# Tuning a nanobody against ALKBH8

The starting design is a 114-residue nanobody that lies across a helix and a neighboring strand of its target, tRNA (carboxymethyluridine(34)-5-O)-methyltransferase ALKBH8. All structures here are predicted, and all binding outcomes are computed from them rather than measured.

Target sequence: MDSNHQSNYKLNKTEKKFLRKQIKARHTLLRHEGIETVSYATQSLVVANGGLGNSVSRSQLLPALEKCGLVDALLMPPNKPYSFVRYRTADEAKKAYITLNGKEIVDDLGQKIILYLNFVEKVGASGLTSRPHGSRRNYFF

Starting nanobody: QVQLVESGGGLVQAGGSLRLSCAASGSISNFYSMGWYRQAPGKQRELVAAIYSGRPPKYADSVKGRFTLSRDNAKNTVYLQMNSLKPEDTAVYYCNVLLQIRYWGQGTQVTVSS

The two are predicted to dock like this:
């Protein structure tokens, strides 16, 4: 039996466009916050939609992250919709990316969370002045 | 700034039991998690059991039903009761606390002979 067979991306044109816009909005938020992401695997990730300012608690986030590897550090800044995580190895961070990015997870209280992960070189925001995400109201998923 | 001291490791026959203890010095009131990892020779350190602030303990699938994590807040101590031990449980067991960064104890050896 082919247990891994599925047509997982039968997205129509409108759905693909919407997904691309969501991705762009998240990258715009990160750039506005002075968070530089990289396209290669590192030990560290920014976890968008996984912050205290998006009503994601430490007790919801940490167990999901620890299923992917040993977490050396977790920084959840107050009132921000993102967090930073550092794993012991880049391979563990890559597993976290593959396992969690854009996927619905259910915590042990039955609450559903969708996290978006991007690699960073350092845990923490740059020294840039923090501003609200845009002058327009942009909802971070 | 936080020091963790494990005790209770040792040699035990398969099917036996051990109780590990971890005493914390310093403030851990704002912990994100505390509990135990283990590392067997040639393998990566893996989560065994953790208490996340405000939640019941969680366990690795390989130890569920056999291990029990508990805490004595008055003594600032966490315990791991290990029952029905198997040779594959042989490892160094590390107490740990995650505040923003993870602090580790020195480790205590658990050896399970067949």
């Amino acid at each position: 039996m082919d247990s891994n067979h599925q047509s997982n991306y039968k997205l129509n044109k409108t759905e693909k466009k919407f997904l691309r816009k969501q991705i762009k909005a998240r990258h715009t938020l990160l750039r506005h916050e002075g968070i530089e992401t990289v396209s290669y695997a590192t030990q560290s990730l920014v976890v968008a939609n996984g912050g205290l300012g998006n009503s994601v608690s430490r007790s919801q986030l940490l167990p999901a992250l620890e299923k992917c590897g040993l977490v050396d550090a977790l920084l959840m800044p107050p009132n921000k919709p993102y967090s930073f995580v550092r794993y012991r190895t880049a391979d563990e961070a890559k597993k976290a990316y593959i396992t969690l990015n854009g996927k619905e997870i259910v915590d042990d209280l039955g609450q559903k969370i969708i996290l978006y992960l991007n690699f960073v070189e350092k845990v923490g925001a740059s020294g840039l002045t923090s501003r609200p995400h845009g002058s327009r109201r942009n909802y971070f998923f | 700034q936080v020091q963790l001291v494990e005790s209770g490791g040792g040699l035990v026959q398969a099917g036996g039991s051990l109780r590990l203890s971890c005493a914390a010095s310093g403030s851990i009131s704002n912990f994100y998690s505390m509990g135990w990892y283990r590392q067997a020779p040639g393998k990566q350190r893996e989560l065994v059991a953790a208490i996340y602030s405000g939640r019941p303990p969680k366990y690795a699938d390989s130890v569920k039903g056999r291990f029990t994590l508990s805490r004595d807040n008055a003594k600032n101590t966490v315990y791991l009761q290990m029952n029905s031990l198997k040779p594959e449980d042989t490892a160094v067991y590390y107490c740990n606390v995650l505040l923003q960064i993870r602090y580790w104890g020195q480790g205590t050896q658990v050896t399970v002979s067949s």

Numbering is sequential along each chain, not an antibody scheme. Binder Y32, in CDR1, hydrogen-bonds to target R58. In CDR2, Y52 covers the target helix, while R55 and K58 form salt bridges with target D108. CDR3 residues Q100 and R102 make backbone hydrogen bonds to the target strand, and framework residues Y37, R45 and W104 surround target L70.

Each trial mutates the baseline, the best design so far, and is compared with it.

## The helical face and its neighbors

Trial 1 changes Y to W at position 52, which is computed to be unfavorable. Like tyrosine, tryptophan covers target L62, P63 and E66 and hydrogen-bonds to E66. Nearby CDR2 contacts shift, perhaps to accommodate the larger ring, but they do not clearly explain the loss.

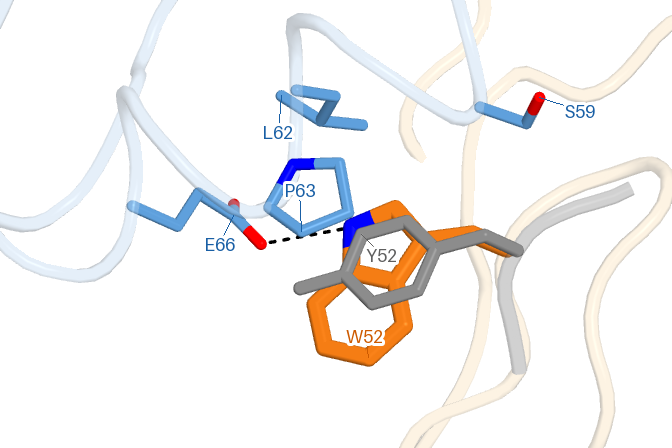
Y to W at position 52 beside target S59, L62, P63 and E66, with the old side chain gray, the new one orange and target residues blue. The close-ups each come from a single predicted structure, whose polar contacts are dashed; the text follows the consensus of the predictions, so the two can differ.

Trial 2 combines Y to R at position 32 with S to T at position 33, and is predicted to weaken binding greatly. No reliable complex emerges. Binder Y32 rested against target R58 and L74, while S33 only grazed L62 and E66. An arginine facing target R58 may be repelled, though neither mutation is isolated.

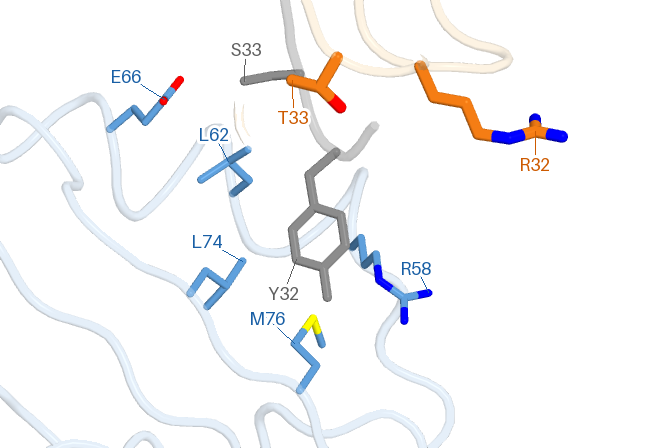
Y to R at position 32 and S to T at 33, overlaid on the baseline pose near target R58, L62, E66 and L74.

Trial 3, Y to E at position 52 with L to M at position 98, is disfavored by the calculation. Methionine extends leucine's contact with target L62 to A73 and L74. Glutamate, however, gives up the ring's packing and puts a negative charge near target E66, a plausible source of the penalty.

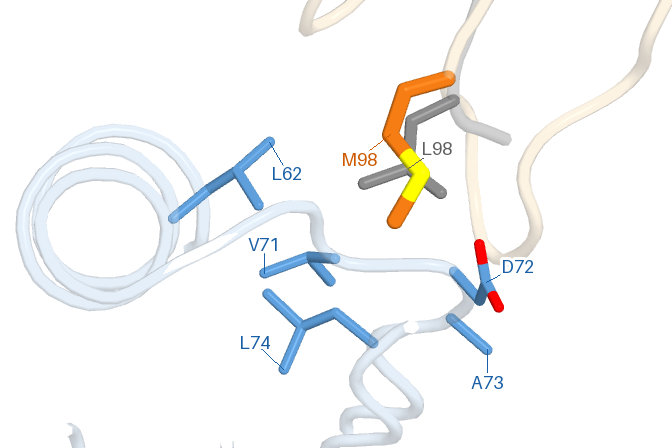
L to M at position 98, with target L62, A73 and L74.

Trial 4 pairs S to K at position 53 with L to M at position 98, and is predicted to strengthen binding. Methionine again reaches target A73 and L74, while lysine, like serine, only brushes target S59. Binder R55 shifts from target S59 toward P63. The credit cannot be divided, and both mutations enter the baseline.

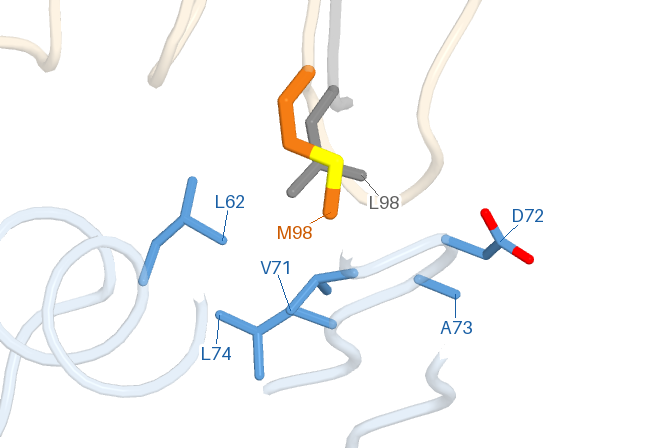
L to M at position 98 among target L62, V71, A73 and L74.

In trial 5, Y to Q at position 32 and R to G at position 55 are together computed to be favorable. The baseline tyrosine simply leaned on target R58. Glutamine, whose amide both donates and accepts hydrogen bonds, bonds to R58 and the target L74 backbone. Glycine surrenders arginine's contact with target P63 but may let CDR2 settle, as binder Y52 now reaches target S59. Both are carried forward.

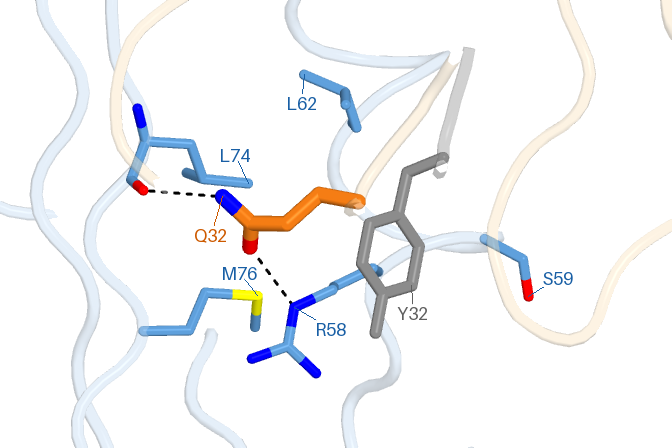
Y to Q at position 32, with target R58, L62 and L74.

## The strand edge and the adjoining helix

Trial 6 makes Q to I at position 32 and R to Y at position 102, a pair predicted to be very harmful. The binder cannot be placed with confidence. Isoleucine lacks glutamine's hydrogen-bonding amide, and tyrosine cannot reproduce the salt bridge from binder R102 to target E66. Either loss could matter.

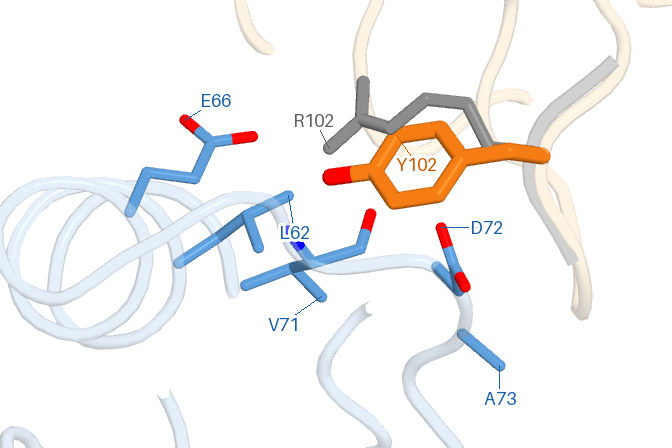
R to Y at position 102, overlaid on the baseline pose near target E66, V71 and D72.

Y to G at position 52, in trial 7, is predicted to diminish binding sharply. The model finds no dependable placement. Glycine removes a ring that spanned target S59, L62, P63 and E66, along with its hydrogen bond to E66, suggesting that this tyrosine anchors CDR2.

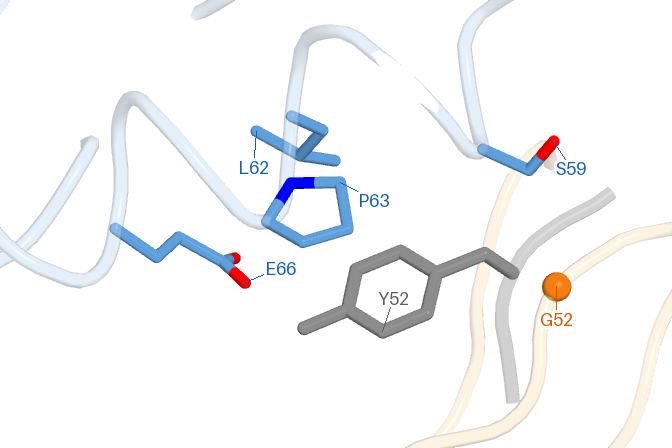
Y to G at position 52, overlaid on the baseline pose near target S59, L62, P63 and E66.

Trial 8 couples Q to E at position 32 with R to F at position 102, and the calculation strongly disfavors it. The binding geometry is again uncertain. Glutamate might complement target R58 but cannot donate a hydrogen bond to the L74 backbone. Phenylalanine offers no charge to target E66. Their separate effects are unknown.

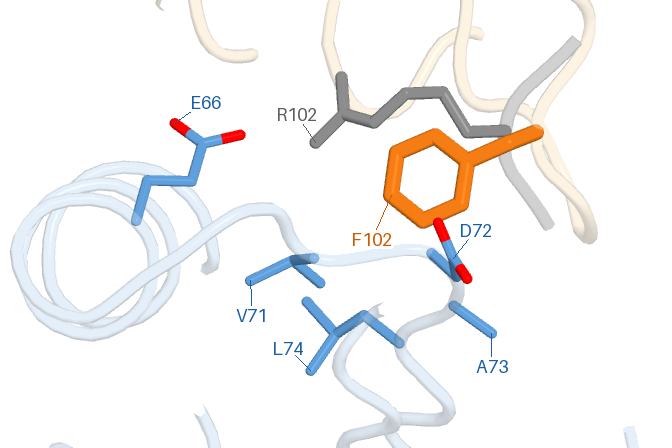
R to F at position 102, overlaid on the baseline pose near target E66, V71 and D72.

Trial 9 changes M to L at position 98 and is predicted to boost binding. Methionine touched target L62, V71 and A73, whereas leucine meets only L62, so contacts do not explain the gain. The less flexible leucine may simply fit better. It returns to the baseline, and the result hints that K53 drove the gain in trial 4, although the background has since changed.

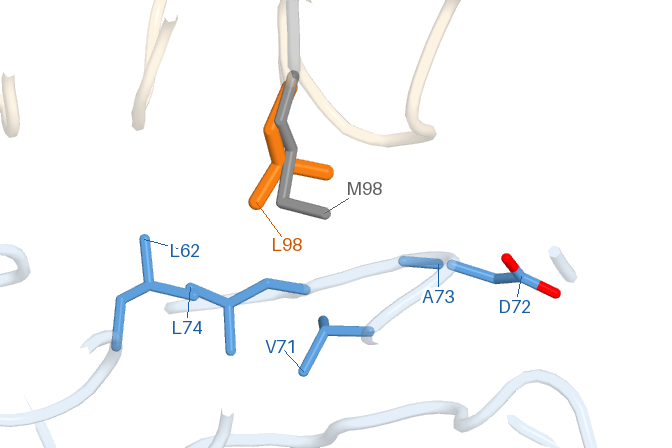
M to L at position 98, with target L62, V71 and A73.

## Around target R58 and S59

Trial 10 tests Q to I at position 32 alone, which is computed to be highly unfavorable. Isoleucine nestles against target R58, L62 and L74, but glutamine's hydrogen bonds disappear. Binder K53, which in the baseline lies against target R58 despite their like charges, loses that contact. Nonpolar packing appears a poor substitute for the amide.

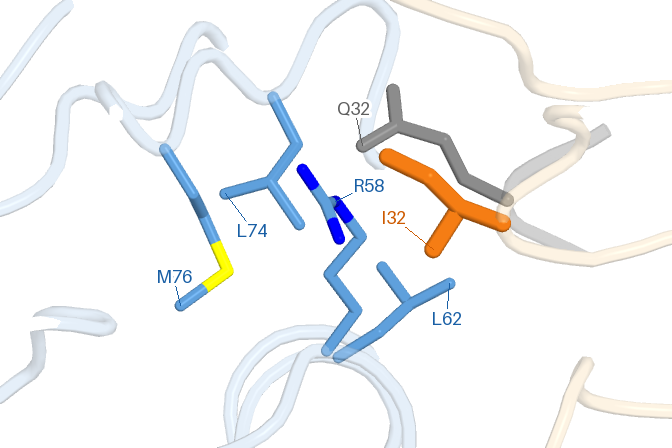
Q to I at position 32, with target R58, L62 and L74.

Trial 11 applies K to S at position 53 and G to R at position 55, and is predicted to weaken binding substantially. Serine loses lysine's contact with target R58, while arginine hydrogen-bonds to target S59 and touches L109. This variant differs from the start only by Q32, so the baseline's advantage seems to depend on K53, G55 or both.

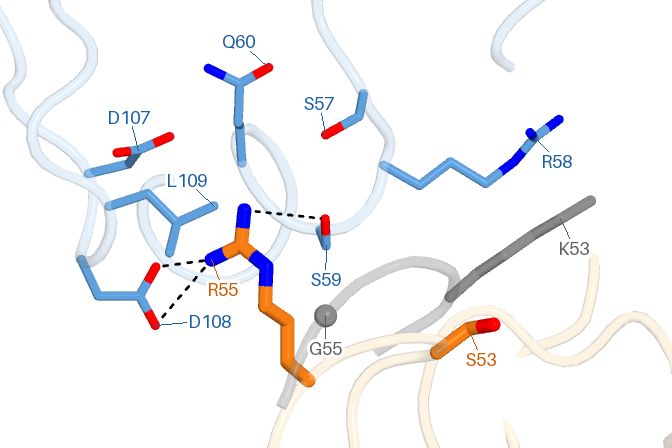
K to S at position 53 and G to R at 55, with target R58, S59 and L109.

In trial 12, Q to F at position 32 with Q to S at position 100 is heavily disfavored by the calculation. Serine preserves the hydrogen bond to target L74, which involves only backbone atoms. Phenylalanine contacts target R58, L74 and M76 but forfeits glutamine's hydrogen bonds, and binder K53 leaves target R58.

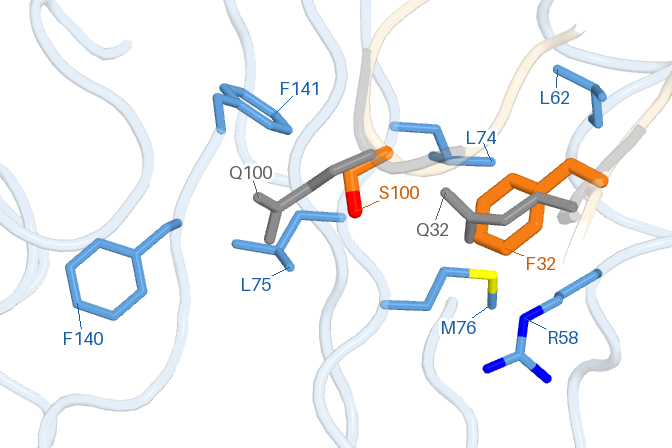
Q to F at position 32 and Q to S at 100, with target R58, L74 and M76.

Trial 13 isolates Q to F at position 32, which is predicted to be very harmful. The ring sits against target R58 and L74 without hydrogen bonds, and binder K53 again loses its contact. This mutation could thus account for trial 12 by itself, leaving the effect of S100 unresolved.

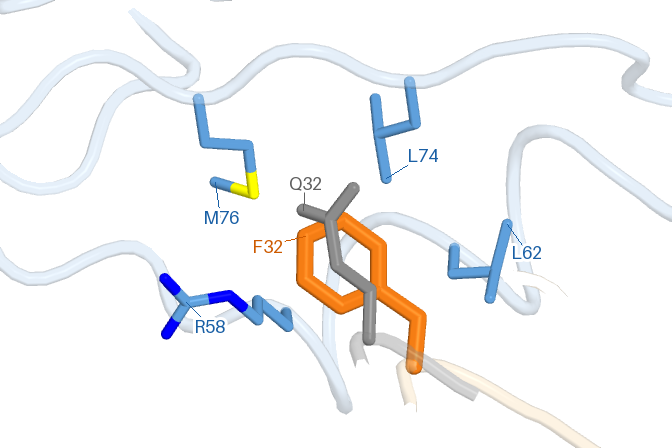
Q to F at position 32, with target R58 and L74.

## CDR2 and CDR3 side chains

Trial 14, G to F at position 54, is predicted to diminish binding severely. No trustworthy arrangement is found. Glycine barely reached target S59, but a ring here may crowd the helix, or the turn may need backbone angles that glycine adopts most easily.

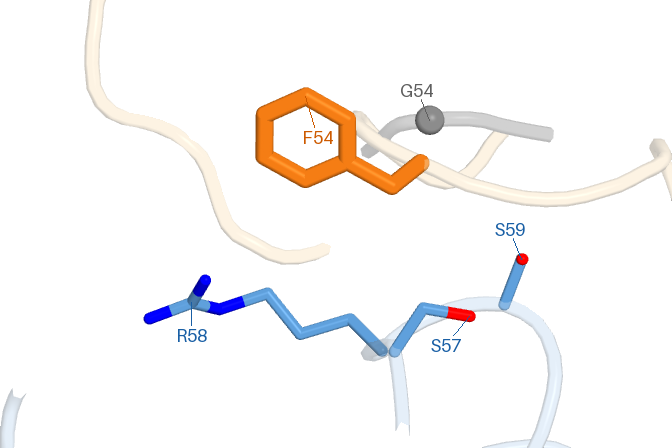
G to F at position 54, overlaid on the baseline pose near target S57, R58 and S59.

Trial 15 swaps K to R at position 58 of the binder and is predicted to be harmless, with essentially no change. Arginine keeps lysine's contact with target P63 and adds a hydrogen bond to the target S59 backbone. Either long, basic side chain seems to serve, and the baseline retains lysine.

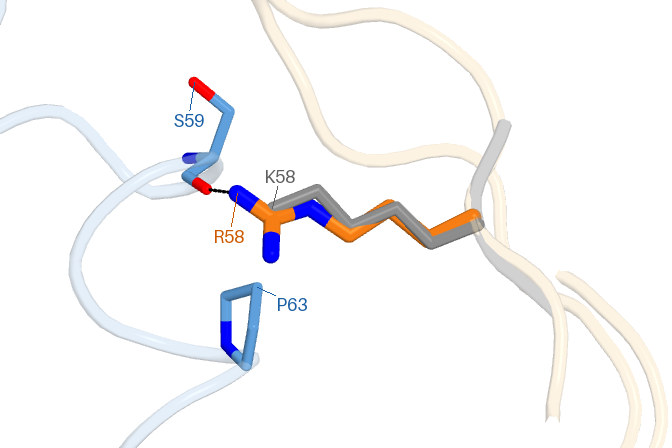
K to R at binder position 58, with target S59 and P63.

For trial 16, K to H at position 58 and L to K at position 98 are computed to be strongly unfavorable. The predicted placement is unreliable. The shorter histidine may not reach target P63, and lysine replaces leucine's hydrophobic contact at target L62 with a charge that could be costly to bury. Either may be responsible.

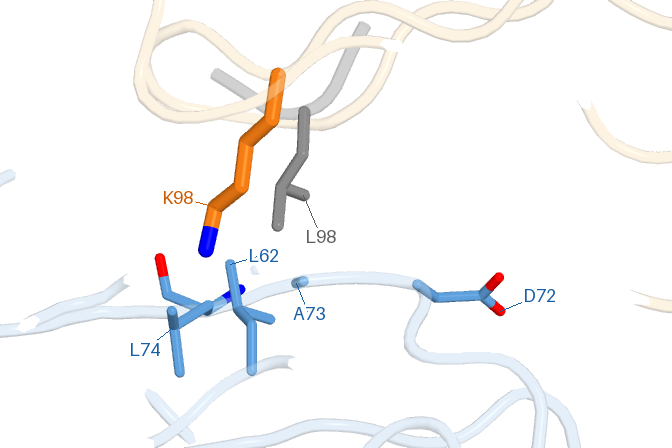
L to K at position 98, overlaid on the baseline pose near target L62, A73 and L74.

Trial 17 joins Y to T at position 52 with G to L at position 54, and is predicted to weaken binding markedly. No convincing complex results. Threonine is probably too small to cover the target helix as tyrosine did, and leucine adds bulk where phenylalanine was already disfavored.

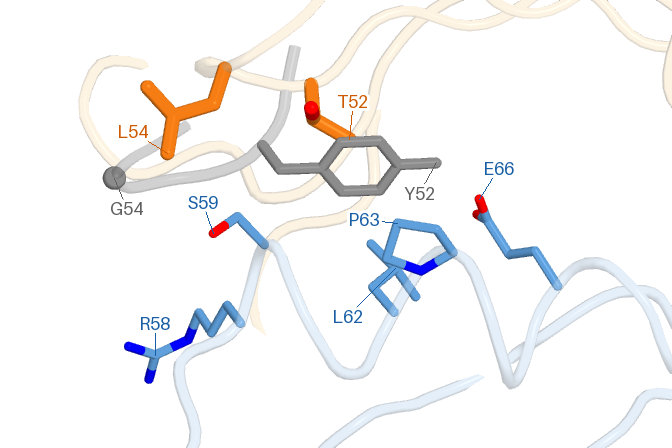
Y to T at position 52 and G to L at 54, overlaid on the baseline pose near target S59, L62, P63 and E66.

Trial 18 introduces Y to N at position 52 and L to E at position 99, which the calculation strongly disfavors. Asparagine keeps the hydrogen bond to target E66 but loses the ring's packing, and binder Q32 no longer hydrogen-bonds to target R58. Either residue at 99 only skims target L74, so lost packing at 52 is the likelier, though unproven, cause.

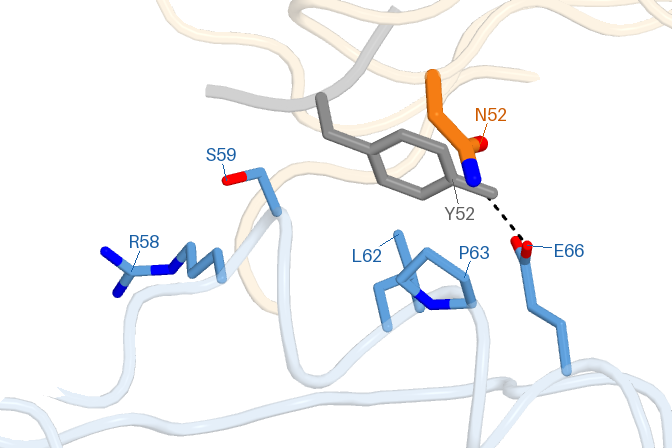
Y to N at position 52, with target S59, L62, P63 and E66.

## What the ALKBH8 surface favors

The best design, from trial 9, carries Y to Q at position 32, S to K at position 53 and R to G at position 55. Its modelled interface is confident, and it is predicted to bind far more strongly than the start.

Final nanobody: QVQLVESGGGLVQAGGSLRLSCAASGSISNFQSMGWYRQAPGKQRELVAAIYKGGPPKYADSVKGRFTLSRDNAKNTVYLQMNSLKPEDTAVYYCNVLLQIRYWGQGTQVTVSS

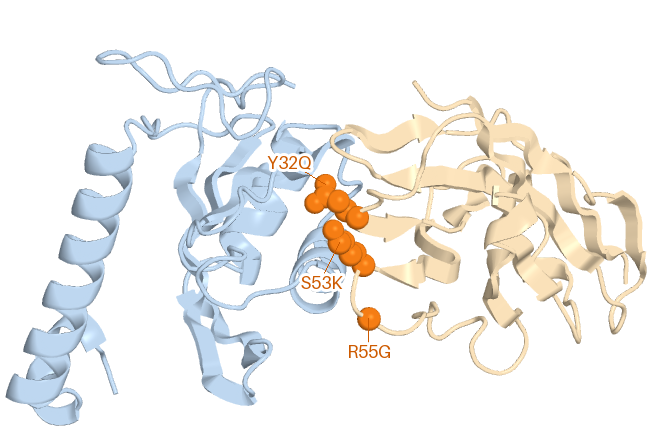
The final complex, with the target pale blue, the binder pale orange and side chains that differ from the start as orange spheres.

The predictions favor glutamine at binder position 32, bridging target R58 and the L74 backbone, and tyrosine at 52, covering the helix while bonding to target E66. They favor K53 and G55 as a pair, glycine at 54, lysine or arginine at 58, and leucine at 98 against target L62.

Binder Q100 and R102 hold the target strand through backbone hydrogen bonds, and R102 also pairs with target E66. Keeping that arginine looks prudent, although it was only replaced alongside other mutations. The untested framework residues Y37, R45 and W104 enclose target L70.

The calculations argue against nonpolar side chains at binder position 32, smaller or larger ones at 52, bulk at 54 and, less certainly, charge at 98. They reward a suitable fit at these positions more consistently than added contacts.